Engineer: Which surface of DOPA 4,5-dioxygenase does this nanobody cover?

The target sequence is: MTGFDEIAIQGFHAHVYYDAATLEQARALCEEAARRFPLQMGRMHQKPVGPHPDWSCQLAFAPEVFADLVPWLALHRGGLVVFIHPQTGDELVDHRDRAIWMGAVRPLDLTCLM

The starting nanobody is: QVQLVESGGGLVQAGGSLRLSCAASGSTSGISHMGWYRQAPGKQRELVAAISVEGKTYYADSVKGRFTISRGNAKNTVYLQMNSLSVEDTAVYYCAALVFISDDDSGRIRLIIYWGQGTQVTVSS

Analyst: It covers the target's loop around Pro38, the strand residues His13, Gln58, Ala60 and Gln87, and helix residues such as Arg35 and Glu64. Numbering is sequential along each chain and follows no antibody scheme. All structures and binding changes here are computed predictions, not measurements.

Engineer: What does Leu111Thr do in the binder's CDR3 loop?

Analyst: Leu111 rests against target Phe61 and Ala62, with a backbone hydrogen bond to Gln87. The mutation is predicted to be deleterious, so the starting design remains the current lead. Threonine only grazes this area and is probably too short and polar to replace leucine's packing.

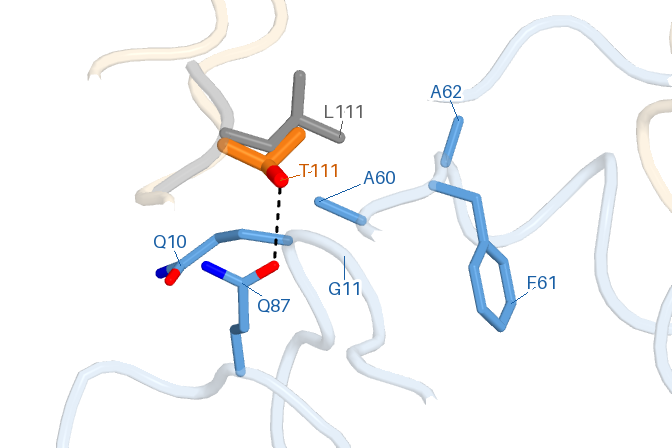
Leu111Thr near target Phe61, Ala62 and Gln87, with the old side chain gray, the new one orange and target residues blue. In every panel, a dashed line is a polar contact in that particular model; the text counts only contacts that most of the models share.

Engineer: What about Arg108Asp, also in CDR3?

Analyst: Arg108 makes only faint contact with target Gln58 and Glu91. The variant gives a predicted gain and becomes the current lead. Aspartate hydrogen-bonds to Gln58, which may outweigh the cost of placing its negative charge near that of Glu91.

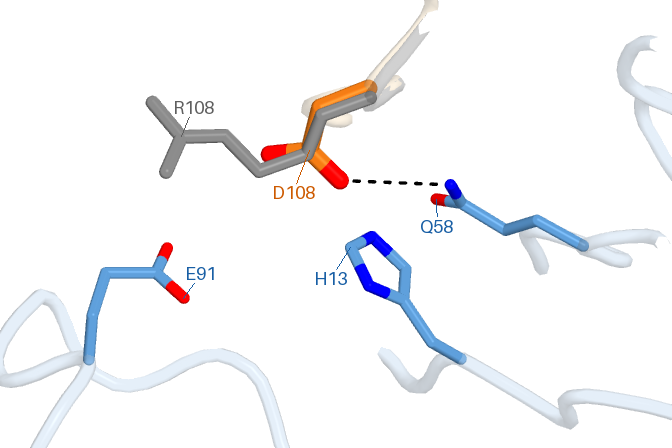
Arg108Asp with target His13, Gln58 and Glu91.

Engineer: And the nearby charge reversal Asp105Lys?

Analyst: Asp105 just brushes target Arg43. The change is predicted to be neutral and is not kept. Lysine finds no lasting partner, which suggests that this side chain contributes little.

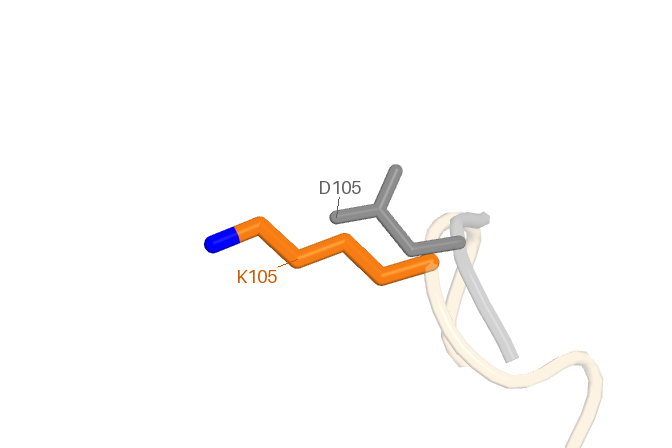
Asp105Lys, with no target residue close enough to be drawn.

Engineer: How does Arg110Leu fare in the same loop?

Analyst: Arg110 forms a salt bridge with target Glu91. Predicted binding is about the same, so arginine stays. Leucine lies against target Gln87, while binder Ile109 loses its backbone hydrogen bond to target Gln58. The new packing may offset the lost polar contacts.

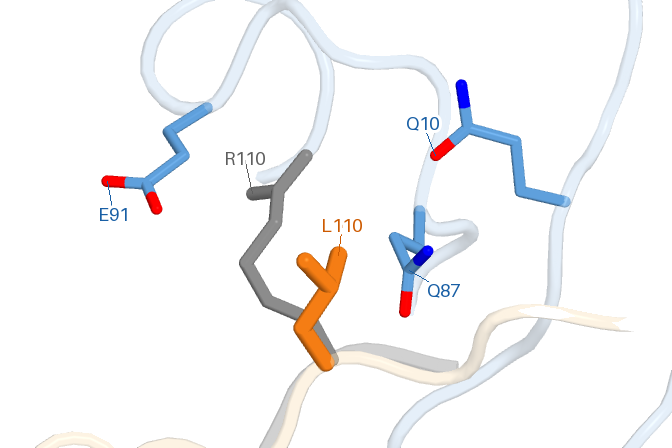
Arg110Leu with target Gln10, Gln87 and Glu91.

Engineer: What happens next door with Ile109Leu?

Analyst: Ile109 sits against target Gln40, Gln58 and Ala60, and makes backbone hydrogen bonds to His13 and Gln58. The result is a predicted loss. Leucine keeps the other partners but lets go of Gln58, as does binder Asp108, and binder Phe100 comes away from target Leu39. The two side chains are the same size, so isoleucine's branching next to the backbone probably helps seat the loop.

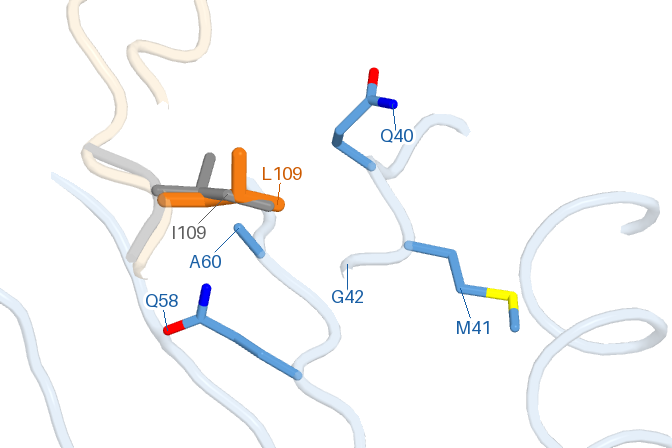
Ile109Leu with target Gln40, Gln58 and Ala60.

Engineer: Over in CDR2, what does Tyr58Asn do?

Analyst: Binder Tyr58 covers target Arg36, Phe37 and Pro38 and hydrogen-bonds to the backbone of Ala34. This mutation is predicted to be deleterious. Asparagine still meets Phe37 and Pro38 and bonds to the Arg36 backbone instead, while binder Lys56 loses its hydrogen bond to the backbone of target Arg35. A small amide likely covers this surface less well than a ring.

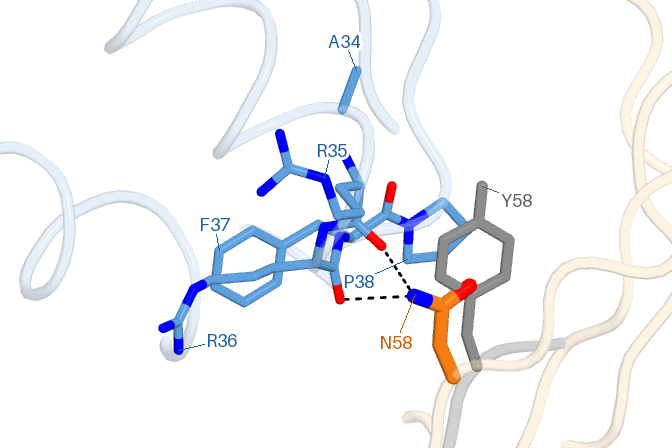
Tyr58Asn beside target Ala34 through Pro38.

Engineer: Back in CDR3, what about Arg110His?

Analyst: It replaces the arginine paired with target Glu91. The prediction is neutral, and the current lead stands. Histidine only skims target Gln87, and binder Lys56 loses contact with target Arg35. Since neither leucine nor histidine carries a clear cost, the salt bridge seems dispensable.

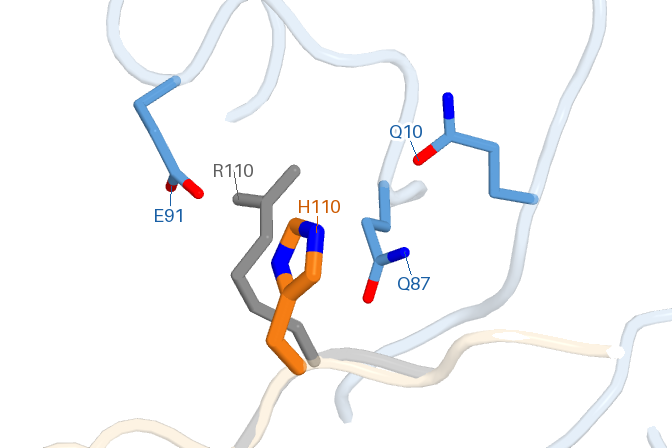
Arg110His with target Gln10, Gln87 and Glu91.

Engineer: And Phe100Ser, earlier in that loop?

Analyst: Phe100 lies across target Leu39, Gln40 and Ala60. Serine brings a predicted loss. It reaches only Gln40, and the contacts of binder Ile109 and Leu111, among others, rearrange. A small polar side chain presumably leaves the nonpolar patch poorly covered.

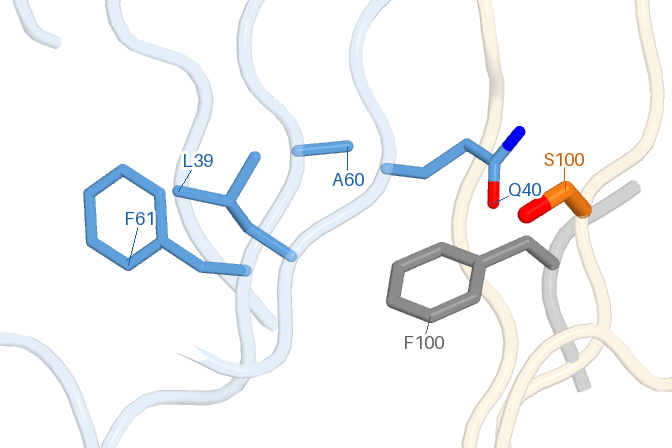
Phe100Ser with target Leu39, Gln40, Ala60 and Phe61.

Engineer: What comes of adding a side chain with Gly107Lys?

Analyst: Gly107, in CDR3, lightly touches target Arg43 and Gln58. The variant is predicted to be neutral and is set aside. Lysine meets target Val49 and makes a backbone hydrogen bond to Gln58, and binder Asp105 gains a salt bridge with target Arg43. Binder Asp108 loses its own bond to Gln58, however, so the changes may cancel.

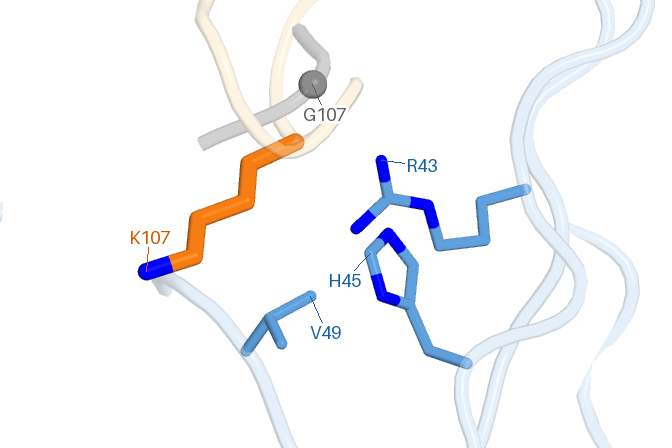
Gly107Lys with target Arg43, His45 and Val49.

Engineer: How does Leu111Arg compare with the current lead?

Analyst: There, Leu111 contacts target Ala62 and has its backbone hydrogen bond to Gln87. Arginine is predicted to be strongly deleterious. The binder cannot be placed reliably, so there are no new contacts to interpret. Taken with threonine, this suggests that the site prefers a moderately sized nonpolar side chain.

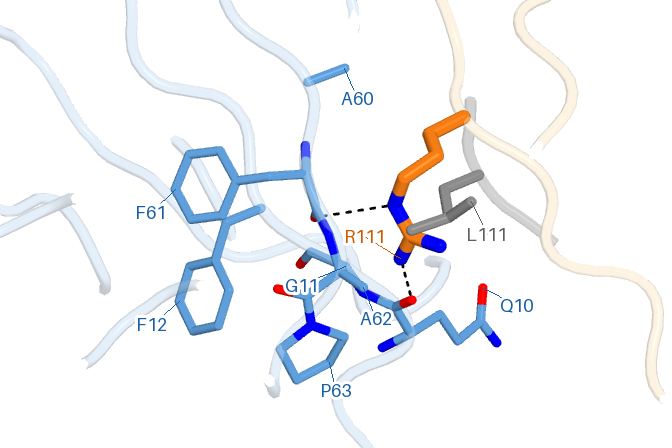
Leu111Arg with target Gln10, Phe61 and Ala62.

Engineer: What does Ile113Leu do, toward the end of CDR3?

Analyst: Binder Ile113 also leans on target Ala62. The swap gives a predicted loss. Leucine has no stable contact and the binder shifts: its framework residues Tyr37 and Arg45 release target Glu64, while its His33 moves from target Pro38 to Glu64. Isoleucine's shape may help set the docking angle.

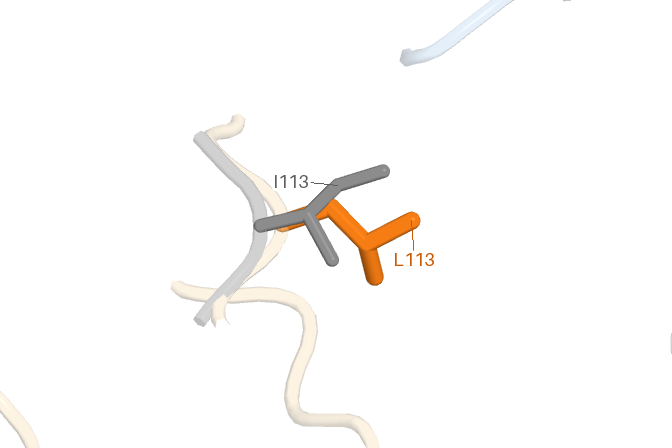
Ile113Leu, with the old binder laid onto the new pose and no target residue close enough to be drawn.

Engineer: And Gly107Tyr?

Analyst: This again replaces the glycine that skims target Arg43 and Gln58. Predicted binding is essentially unchanged, so glycine stays. Tyrosine reaches target Val49 and Gly50 and makes a backbone hydrogen bond to Gln58. Binder Asp108 gains a bond to target His13, but binder Phe100 leaves target Leu39. As with lysine, extra contact here seems to be traded against contact elsewhere.

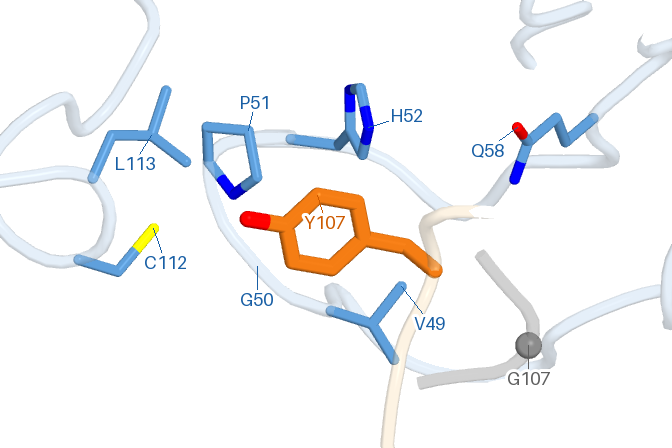
Gly107Tyr near target Val49, Gly50 and Gln58, with the old binder laid onto the new pose.

Engineer: What about Phe100Ile?

Analyst: It removes the ring spanning target Leu39, Gln40 and Ala60, and is predicted to be deleterious. Like serine, isoleucine retains only Gln40, and binder Leu111 slips from target Ala62 to Phe61. Being hydrophobic is apparently not enough at this position.

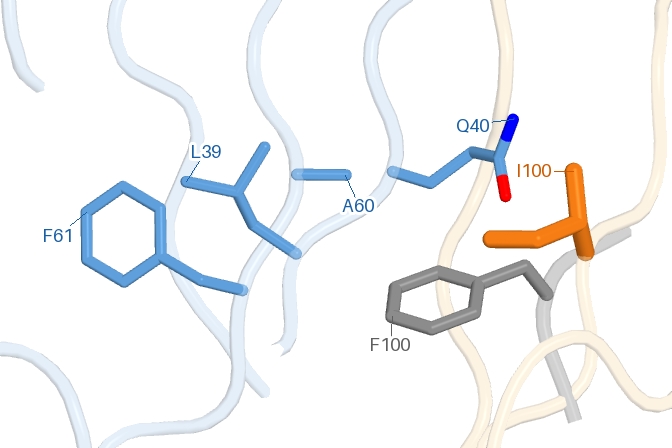
Phe100Ile with target Leu39, Gln40, Ala60 and Phe61.

Engineer: And Phe100Met?

Analyst: A flexible chain replaces the same ring over target Leu39, Gln40 and Ala60. The predicted loss is large. Methionine also holds only Gln40, and binder Ile109 loses its packing against target Gln40, Gln58 and Ala60. That wider disruption may explain the size of the loss, and hints that the ring supports Ile109.

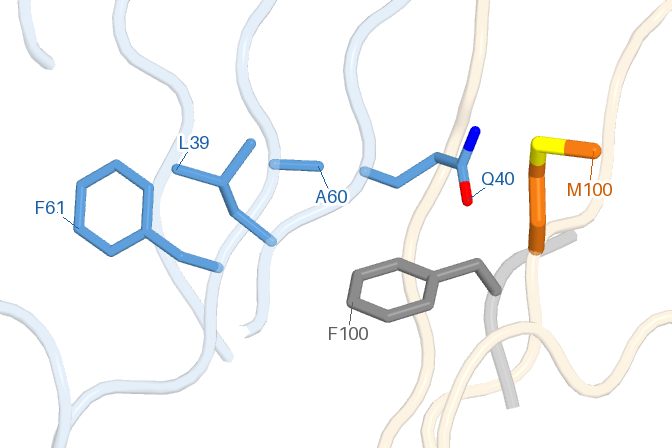
Phe100Met with target Leu39, Gln40, Ala60 and Phe61.

Engineer: In CDR1, what does His33Val do?

Analyst: His33 rests on target Pro38. The mutation is predicted to be neutral and is not carried forward. Valine hardly reaches the proline, which may matter little because binder Leu47, Ala50 and Tyr58 also surround it.

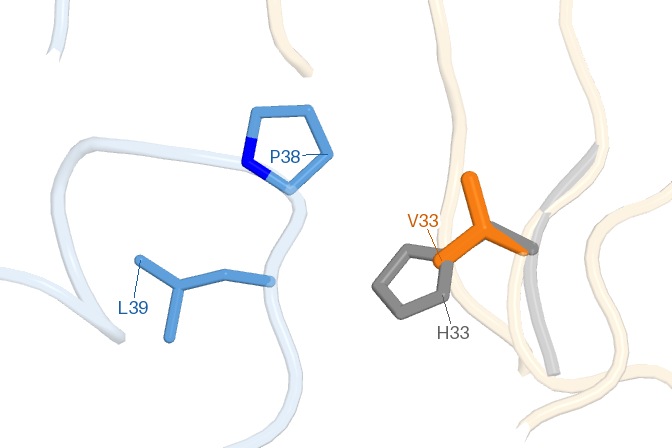
His33Val with target Pro38 and Leu39.

Engineer: How does Ser106Gly fare in CDR3?

Analyst: Ser106 has only glancing contact with target Arg43 and His45. Glycine is predicted to be beneficial, and it joins Asp108 in the current lead. It merely brushes target His45, Val49 and Gln58, but binder Gly107 gains a backbone hydrogen bond to Gln58, while binder Asp108 trades its bond there for packing against target His13. Glycine's backbone freedom plausibly lets the loop settle more comfortably.

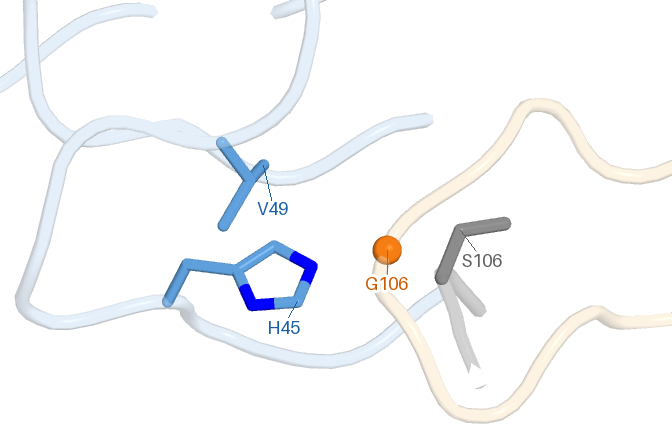
Ser106Gly with target His45 and Val49.

Engineer: What about Lys56Trp in CDR2?

Analyst: Lys56 lies against target Arg35. The variant shows a predicted gain and becomes the current lead. Tryptophan contacts the same arginine, and a broad, uncharged ring probably suits it better than another positive charge. Binder Tyr58 also leaves target Ala34 and Arg36 to touch and hydrogen-bond to Asp68, and binder Asp108 swaps its packing against target His13 for a hydrogen bond.

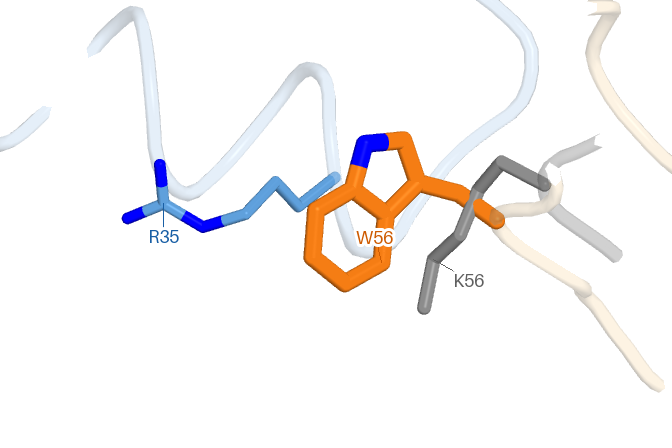
Lys56Trp with target Arg35.

Engineer: Which design ranks highest overall?

Analyst: The one carrying Arg108Asp, Ser106Gly and Lys56Trp. It shows a large predicted gain over the start, and its interface is modelled with confidence.

Its sequence is: QVQLVESGGGLVQAGGSLRLSCAASGSTSGISHMGWYRQAPGKQRELVAAISVEGWTYYADSVKGRFTISRGNAKNTVYLQMNSLSVEDTAVYYCAALVFISDDDGGDIRLIIYWGQGTQVTVSS

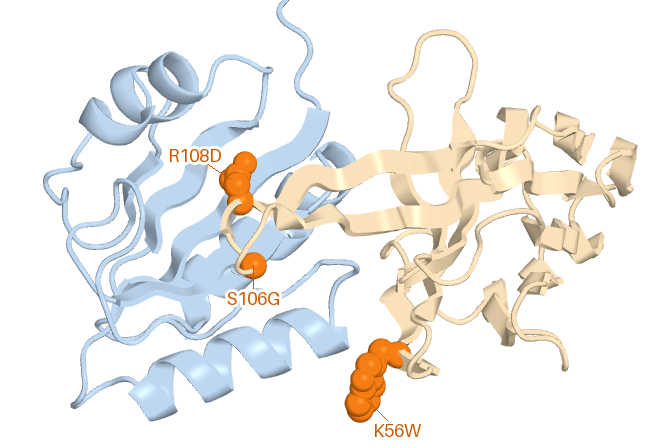
The whole final complex, with the target pale blue, the binder pale orange and the side chains that differ from the start as orange spheres.

Engineer: So what does this target want from a binder?

Analyst: The predictions favor a closely fitted hydrophobic core in CDR3. That means the aromatic Phe100 over target Leu39, Gln40 and Ala60, the branched Ile109 with its backbone bonded to the target's strands, and the nonpolar Leu111 by target Ala62, with Ile113 kept as well. In CDR2 they favor rings: Tyr58 on target Phe37 and Pro38, and Trp56 against target Arg35. They also prefer a flexible glycine at binder position 106 and a short hydrogen-bonding aspartate at 108.

Binder positions 33, 105, 107 and 110 tolerate the replacements tried, without predicted benefit. The predictions argue against removing the rings at binder positions 58 and 100, putting a polar or charged residue at 111, or treating leucine as interchangeable with isoleucine at 109 and 113.